The target is a bacterial ABM domain-containing protein.

Target sequence: MTIDHGFHATMTAQPGRGDELIRLLLAAPSLKNEDCVVFLVGRSASDSDVVHVTEGWTTPEAHSAFFATAEAQALVAQLQPLLAGESVYTDEVPVGGKAAL

Starting minibinder sequence: SAAGERISPSEALGIARQILEMSSFYGRDDASPERVRRLRREVVEALAELERRATDPADRRLARELREEVARKENPSARFLATMLAALRRAQ

This is the structural model for those sequences.
Amino acid sequence: MTIDHGFHATMTAQPGRGDELIRLLLAAPSLKNEDCVVFLVGRSASDSDVVHVTEGWTTPEAHSAFFATAEAQALVAQLQPLLAGESVYTDEVPVGGKAAL
Amino acid sequence: SAAGERISPSEALGIARQILEMSSFYGRDDASPERVRRLRREVVEALAELERRATDPADRRLARELREEVARKENPSARFLATMLAALRRAQ
């Protein structure tokens, strides 16, 4: 099993809604997707309304295909009203390391 | 459920409409202007192809409307465009 695509999101929730954002992310269908190998949700240690997501996918195509599903778009619709601005997204090519949850 | 699953043109166009309606979710990225221009062109071309091939008049109308919206959208992110393109390429 290989991870050829990494993805990071930094999402800022509306004031006081960080826990709601985290709850929705932890219920995301990504966690059940066989191509999603890493899905780690972190609360910023300095701001409880800032949430970081670290993802590892088998391929970049699998990540794009997941987001192109009706199920993923339904999640997007639930997440959007919780956000307090533009999220920051980064794609990367993993080169090595360790992931165990 | 992998990247290659095919769906109807109607379903692909419906997902593309949802992606457009939620375009602010995708924020901004630091993709080059050249990459953004290429992706916009690919999305517009994919929608034009669906418009030409669709047999349902409602699908033809939606494909045309989405193509016009994407063509004129100000400052689209590469992630928004790539996601829409992935949805459209599922149509068979």

All structures and binding effects described here are computed, not measured.

## Positions 30 and 44

How does the binder fare with asparagine in place of Asp30 and glutamate in place of Val44?

It is predicted to bind better and becomes the working design. Where Asp30 made no lasting contact, loop residue Asn30 meets target Thr90 and hydrogen-bonds to Asp91's backbone. Binder Arg28 gains backbone pairing with target Ser87 and Tyr89. Removing a negative charge near Asp91 plausibly helps, while position 44 stays off the interface.

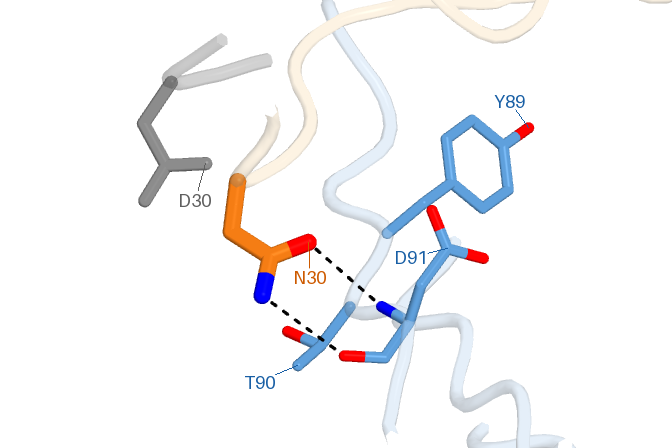
Asparagine (orange) in place of Asp30 (gray), with target Tyr89, Thr90 and Asp91 (blue). Here and below, any dashes link polar atoms that lie close in one sampled model; the text counts only contacts that most of the models share.

## Positions 15 and 22

What follows from phenylalanine in place of Ile15 and asparagine in place of Met22?

The variant comes out ahead in the prediction, and both first-helix changes are kept. Phe15 rests on target Thr69, Ala70 and Gln73, an area isoleucine only grazed, while Asn22 retains methionine's contacts with target Val76 and Gln80. Fuller packing may contribute.

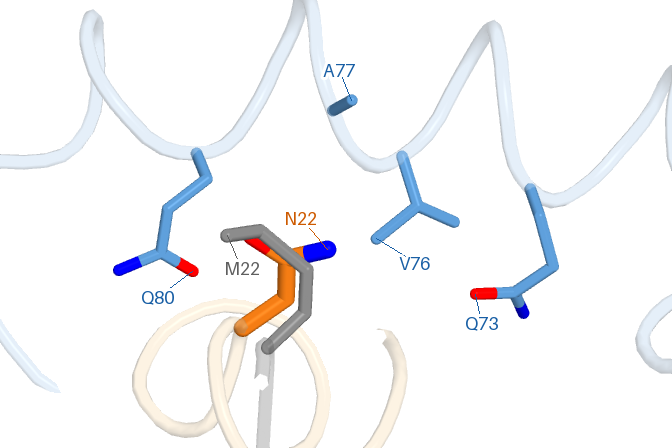
Asparagine in place of Met22, with target Gln73, Val76, Ala77 and Gln80.

## Positions 2 and 26

What about glutamine in place of Ala2 and phenylalanine in place of Tyr26?

This variant is predicted to bind far worse and is dropped. Without its hydroxyl, residue 26 loses the hydrogen bond to target Gln73, and it also leaves target Val76. That seems the likelier cause, since position 2 remains peripheral.

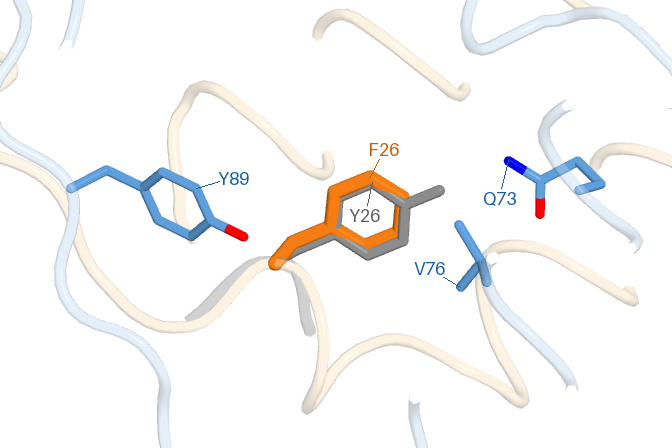
Phenylalanine in place of Tyr26, with target Gln73, Val76 and Tyr89.

## Positions 2, 29 and 82

How do leucine in place of Ala2, asparagine in place of Asp29 and leucine in place of Ala82 fare?

They give a much poorer predicted binder and are discarded. Leu2 reaches target Thr69, but Leu82 finds no partner and Asn29 loses aspartate's contact with target Tyr89. That loss may outweigh any relief of repulsion from target Asp91.

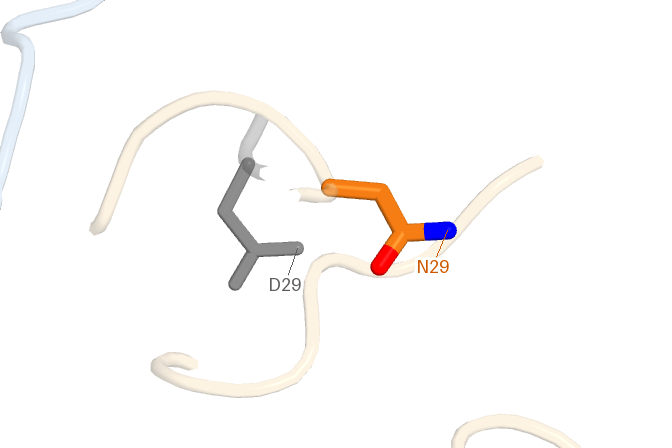
Asparagine in place of Asp29, with the old binder overlaid on the new pose and no target residue near enough to draw.

## Positions 3, 79 and 90

What happens with arginine in place of Ala3 and lysine in place of both Arg79 and Arg90?

The variant falls far behind in the prediction and is set aside. In the fourth helix, Lys79 trades target Tyr89 and the Asp91 salt bridge for Phe7, His63 and Phe67. Lys90 still bonds to target Ala68's backbone, and Arg3 is unengaged. Binder Ser24 and Phe25 also lose backbone hydrogen bonds, so the cause is unclear.

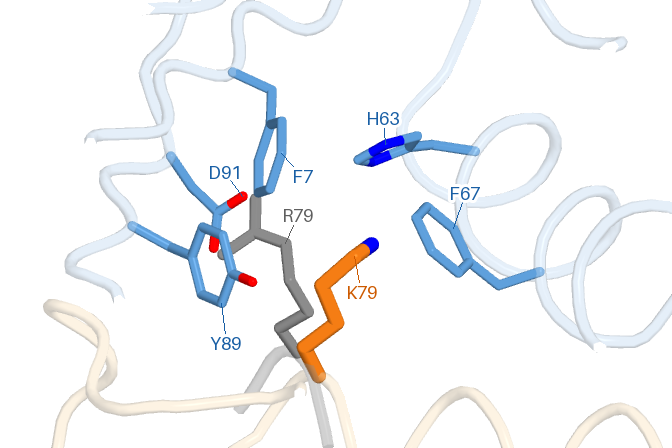
Lysine in place of Arg79, with target Phe7, His63, Phe67, Tyr89 and Asp91.

## Positions 3 and 25

What is the effect of valine in place of Ala3 and methionine in place of Phe25?

A much weaker binder is expected, and neither change stays. Met25 keeps phenylalanine's hydrophobic partners, target Met11, Val76 and Leu79, but loses Phe67 and a backbone bond to Gln80. A flexible chain probably fills this pocket less well than a ring. Val3 has no lasting contact.

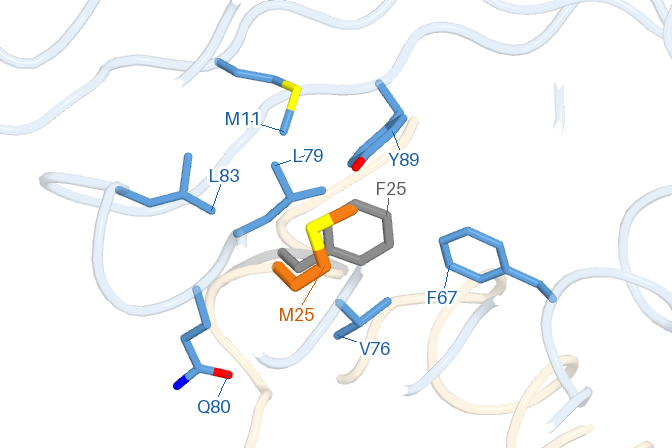
Methionine in place of Phe25, with target residues including Met11, Phe67, Val76 and Leu79.

## Positions 18 and 29

Where do histidine in place of Gln18 and tyrosine in place of Asp29 lead?

The variant is predicted to bind far worse and is rejected. Gln18 had brushed target Gln73 and Ala77, and Asp29 had leaned on target Tyr89. The new complex cannot be modelled reliably, so contacts offer no explanation.

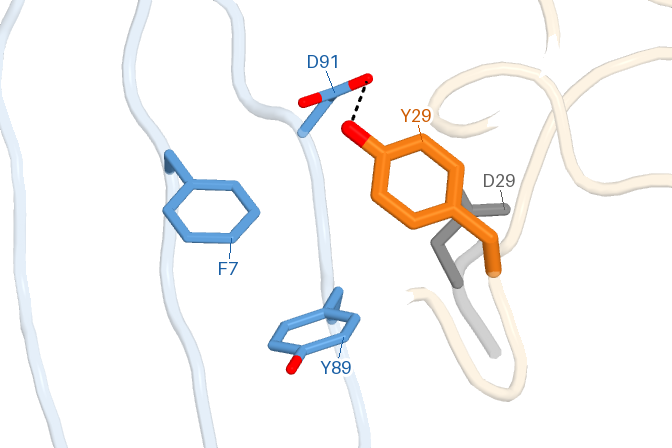
Tyrosine in place of Asp29, with target Phe7, Tyr89 and Asp91.

## Positions 15, 24 and 69

What comes of isoleucine in place of Phe15, arginine in place of Ser24 and leucine in place of Glu69?

This is a better predicted binder and the new working design. Arg24 gives up serine's backbone pairing with target Ser87 but lies along Leu83 and Gly85, hydrogen-bonding to Leu83's backbone. Ile15 covers target Ala68, Thr69 and Ala70, binder Asn22 gains hydrogen bonds to target Gln73, and binder Leu69 stays off the interface. No single change can take the credit.

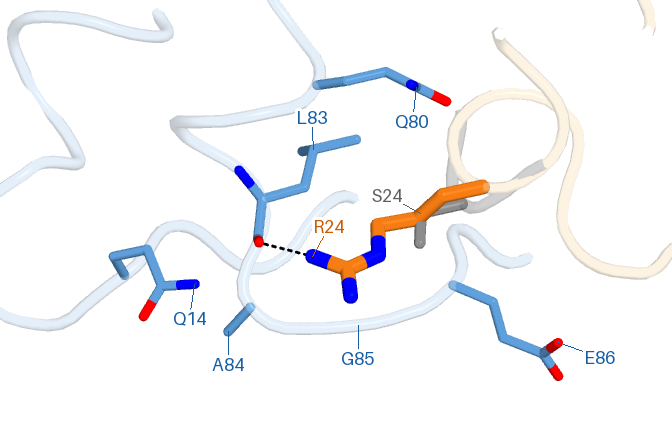
Arginine in place of Ser24, with target residues including Gln80, Leu83 and Gly85.

## Positions 15 and 79

How do glutamine in place of Ile15 and tyrosine in place of Arg79 compare?

They come out behind in the prediction and are dropped. Polar Gln15 only skims target Ala68, Thr69 and Ala70, whose methyl groups probably suit isoleucine better. Tyr79 meets target Phe7, His63 and Tyr89 but forfeits the salt bridge.

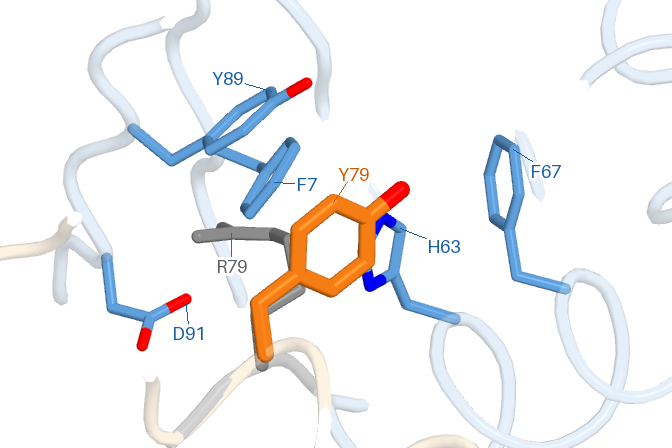
Tyrosine in place of Arg79, with target Phe7, His63, Phe67, Tyr89 and Asp91.

## Positions 79 and 86

What about lysine in place of Arg79 with arginine in place of Ala86?

The pair is predicted to bind worse, so the working design stands. Lys79 again shifts from target Tyr89 and Asp91 to Phe7 and Phe67. Arg86 exchanges alanine's contact with target Ser64 for Glu61, Ala65 and Ala68. Touching more of the target need not improve the prediction.

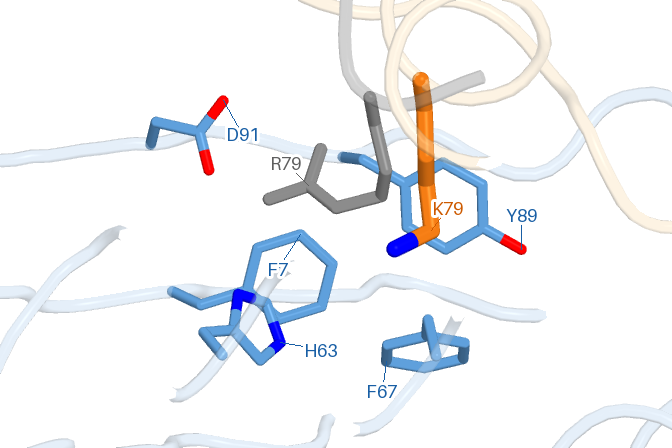
Lysine in place of Arg79, with target Phe7, His63, Phe67, Tyr89 and Asp91.

## Positions 29 and 79

What follows from proline in place of Asp29 and glutamate in place of Arg79?

The variant is expected to be a far weaker binder and is discarded. Glu79 puts a negative charge beside target Asp91, probably turning attraction into repulsion. Both changed positions also lose their hold on target Tyr89.

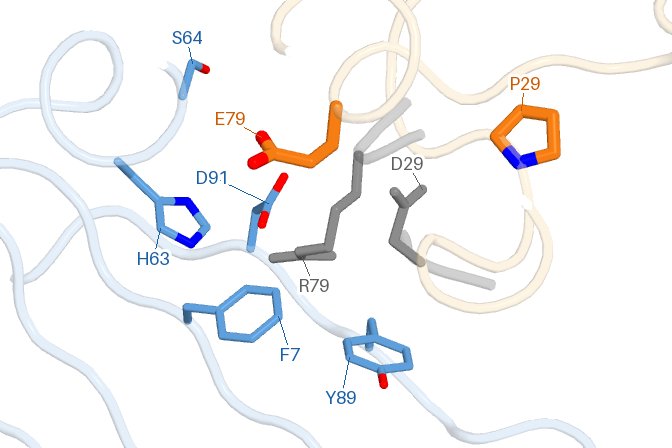
Glutamate in place of Arg79 and proline in place of Asp29, with target residues including Tyr89 and Asp91.

## Positions 1 and 79

How do lysine in place of Ser1 and asparagine in place of Arg79 fare?

Predicted binding is about the same, and the working design stays. Lys1 merely grazes target Thr69 and Glu71, while Asn79 loses the salt bridge to target Asp91. The bridge therefore looks dispensable, and its loss alone is unlikely to explain the earlier setbacks.

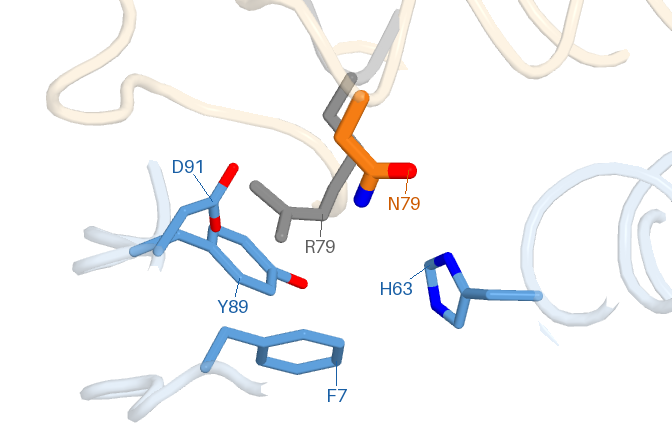
Asparagine in place of Arg79, with target Phe7, His63, Tyr89 and Asp91.

## Positions 15 and 18

What happens with tyrosine in place of Ile15 and lysine in place of Gln18?

This poorer predicted binder is not kept. Tyr15 leaves target Ala68 and Thr69 for Gln73, which Lys18 now scarcely reaches. Binder Asn22 loses its hydrogen bonds to that glutamine, perhaps because the ring disturbs its position.

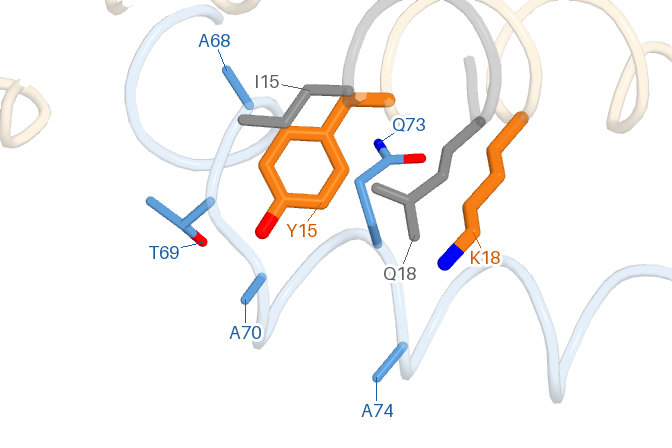
Tyrosine in place of Ile15 and lysine in place of Gln18, with target Ala68, Thr69, Ala70, Gln73 and Ala74.

## Positions 4 and 22

What is the effect of phenylalanine in place of Gly4 and tyrosine in place of Asn22?

The variant is predicted to bind worse and is dropped. Phe4 gains contact with target Ala65, and Tyr22 keeps asparagine's packing but not its hydrogen bonds to target Gln73. Binder Ile15 also loses its contacts, suggesting that the added bulk unseats the first helix.

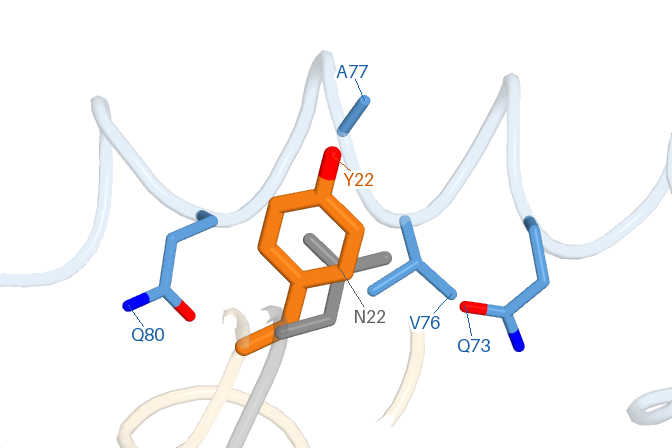
Tyrosine in place of Asn22, with target Gln73, Val76, Ala77 and Gln80.

## Positions 22 and 90

Where do aspartate in place of Asn22 and isoleucine in place of Arg90 lead?

A weaker binder is expected, so neither is adopted. Aspartate lacks asparagine's hydrogen-bond donor, and the bonds to target Gln73 disappear. Nonpolar Ile90 cannot reproduce arginine's bond to target Ala68's backbone. Either loss could matter.

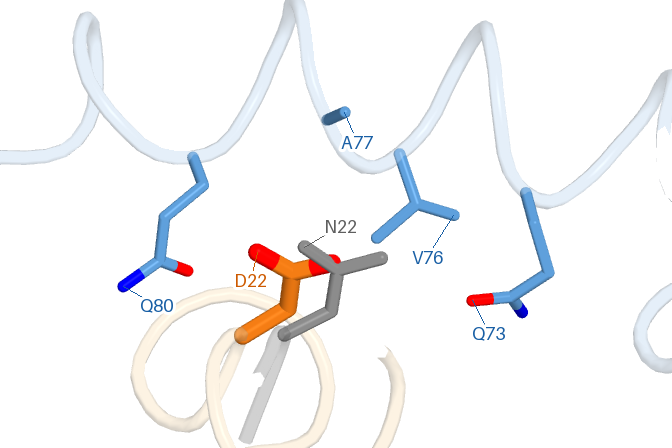
Aspartate in place of Asn22, with target Gln73, Val76, Ala77 and Gln80.

## Positions 9, 24 and 82

What comes of arginine in place of Pro9 and glycine in place of both Arg24 and Ala82?

The variant comes out roughly level in the prediction, leaving the working design unchanged. Gly24 loses target Leu83 and Gly85 but keeps the backbone bond to Gln80, while binder Arg9 and Gly82 are unengaged. At position 24, the backbone may matter more than the side chain.

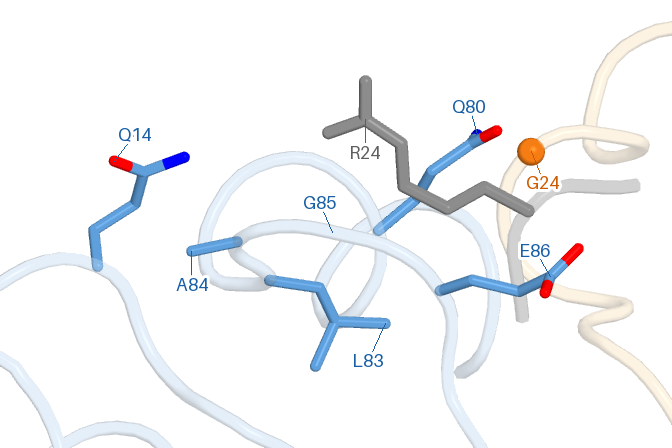
Glycine in place of Arg24, with target residues including Gln80, Leu83 and Gly85.

## Positions 19 and 30

How do methionine in place of Ile19 and serine in place of Asn30 compare?

They fall behind in the prediction and are set aside. Met19 loosens isoleucine's contact with target Gln73. Ser30, possibly too short, loses both the packing on target Thr90 and the bond to Asp91's backbone.

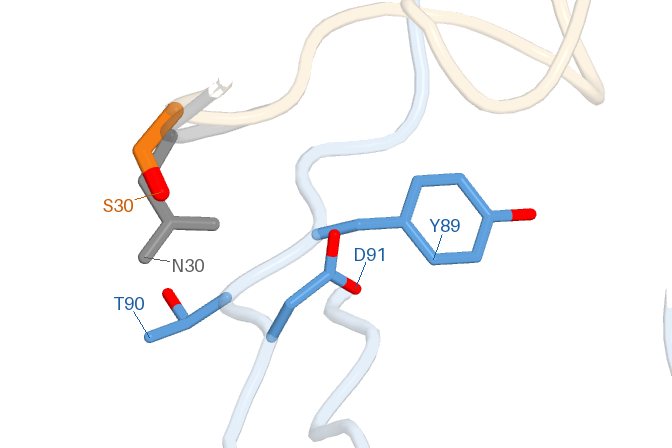
Serine in place of Asn30, with target Tyr89, Thr90 and Asp91.

## Positions 18, 25 and 29

What about lysine in place of Gln18 and alanine in place of both Phe25 and Asp29?

The result is a far poorer predicted binder and is rejected. Lys18 still meets target Gln73, but Ala25 cannot reach target Met11, Phe67, Val76 or Leu79, and Ala29 loses target Tyr89. The emptied hydrophobic pocket is probably a major cost.

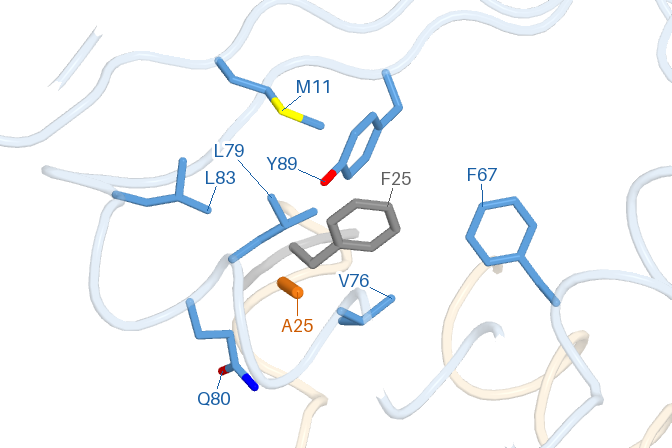
Alanine in place of Phe25, with target residues including Met11, Phe67, Val76 and Leu79.

## Positions 15, 18 and 90

What follows from tyrosine in place of Ile15, asparagine in place of Gln18 and serine in place of Arg90?

The variant is predicted to bind worse and is not kept. Of isoleucine's partners, Tyr15 retains only target Ala70. The shorter Asn18 and Ser90 slip from target Gln73 and Ala68 respectively. Binder Asn22 again loses its bonds to Gln73, consistent with a disruptive tyrosine at 15.

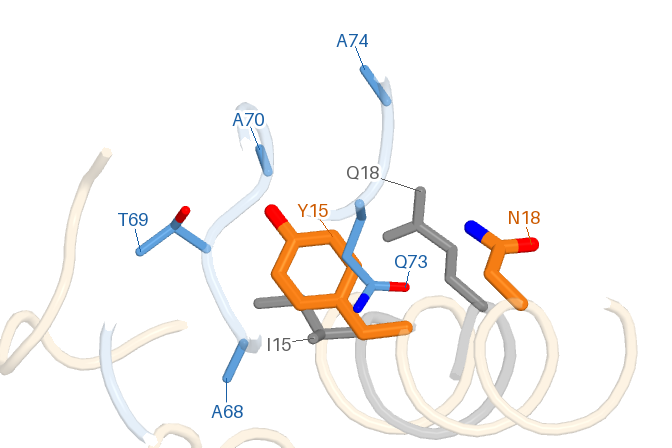
Tyrosine in place of Ile15 and asparagine in place of Gln18, with target Ala68, Thr69, Ala70, Gln73 and Ala74.

## What the predictions favor

The best design is the eighth variant, predicted to bind far better than the start. It carries Asn22, Arg24, Asn30, Glu44 and Leu69, with Ile15 restored.

Final sequence: SAAGERISPSEALGIARQILENSRFYGRDNASPERVRRLRREVEEALAELERRATDPADRRLARELRELVARKENPSARFLATMLAALRRAQ

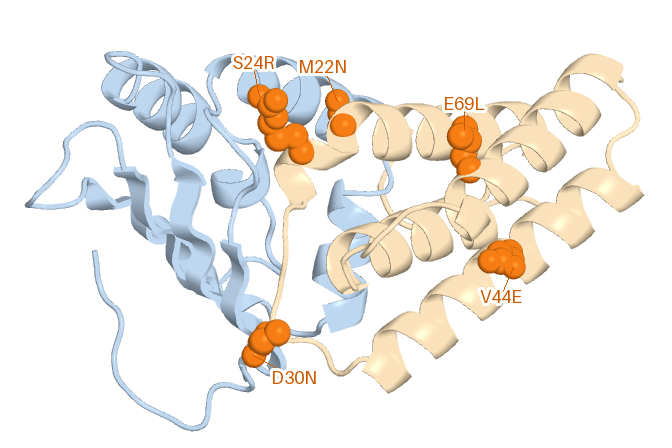
The final complex, with the target pale blue, the binder pale orange and side chains that differ from the start as orange spheres.

The predictions favor a binder anchored by phenylalanine at 25, in the pocket of target Met11, Phe67, Val76 and Leu79. Nearby, they favor hydrogen-bonding side chains, Asn22 and Tyr26, facing target Gln73, and a nonpolar residue such as Ile15 over target Thr69 and Ala70. In the binder's loop, Arg28 pairs its backbone with the target's strand, Asp29 rests on target Tyr89, and neutral Asn30 bonds to target Asp91's backbone. From the fourth helix, Arg90 reaches the backbone of target Ala68.

The predictions tolerate glycine at binder position 24 and asparagine at 79. They disfavor losing the ring at 25 or the hydroxyl at 26, glutamine or tyrosine at 15, aspartate or tyrosine at 22, and an acid at 79. Every variant replacing Asp29 falls far behind, despite that residue's closeness to a like charge. Because the changes always come in groups, each preference remains an inference.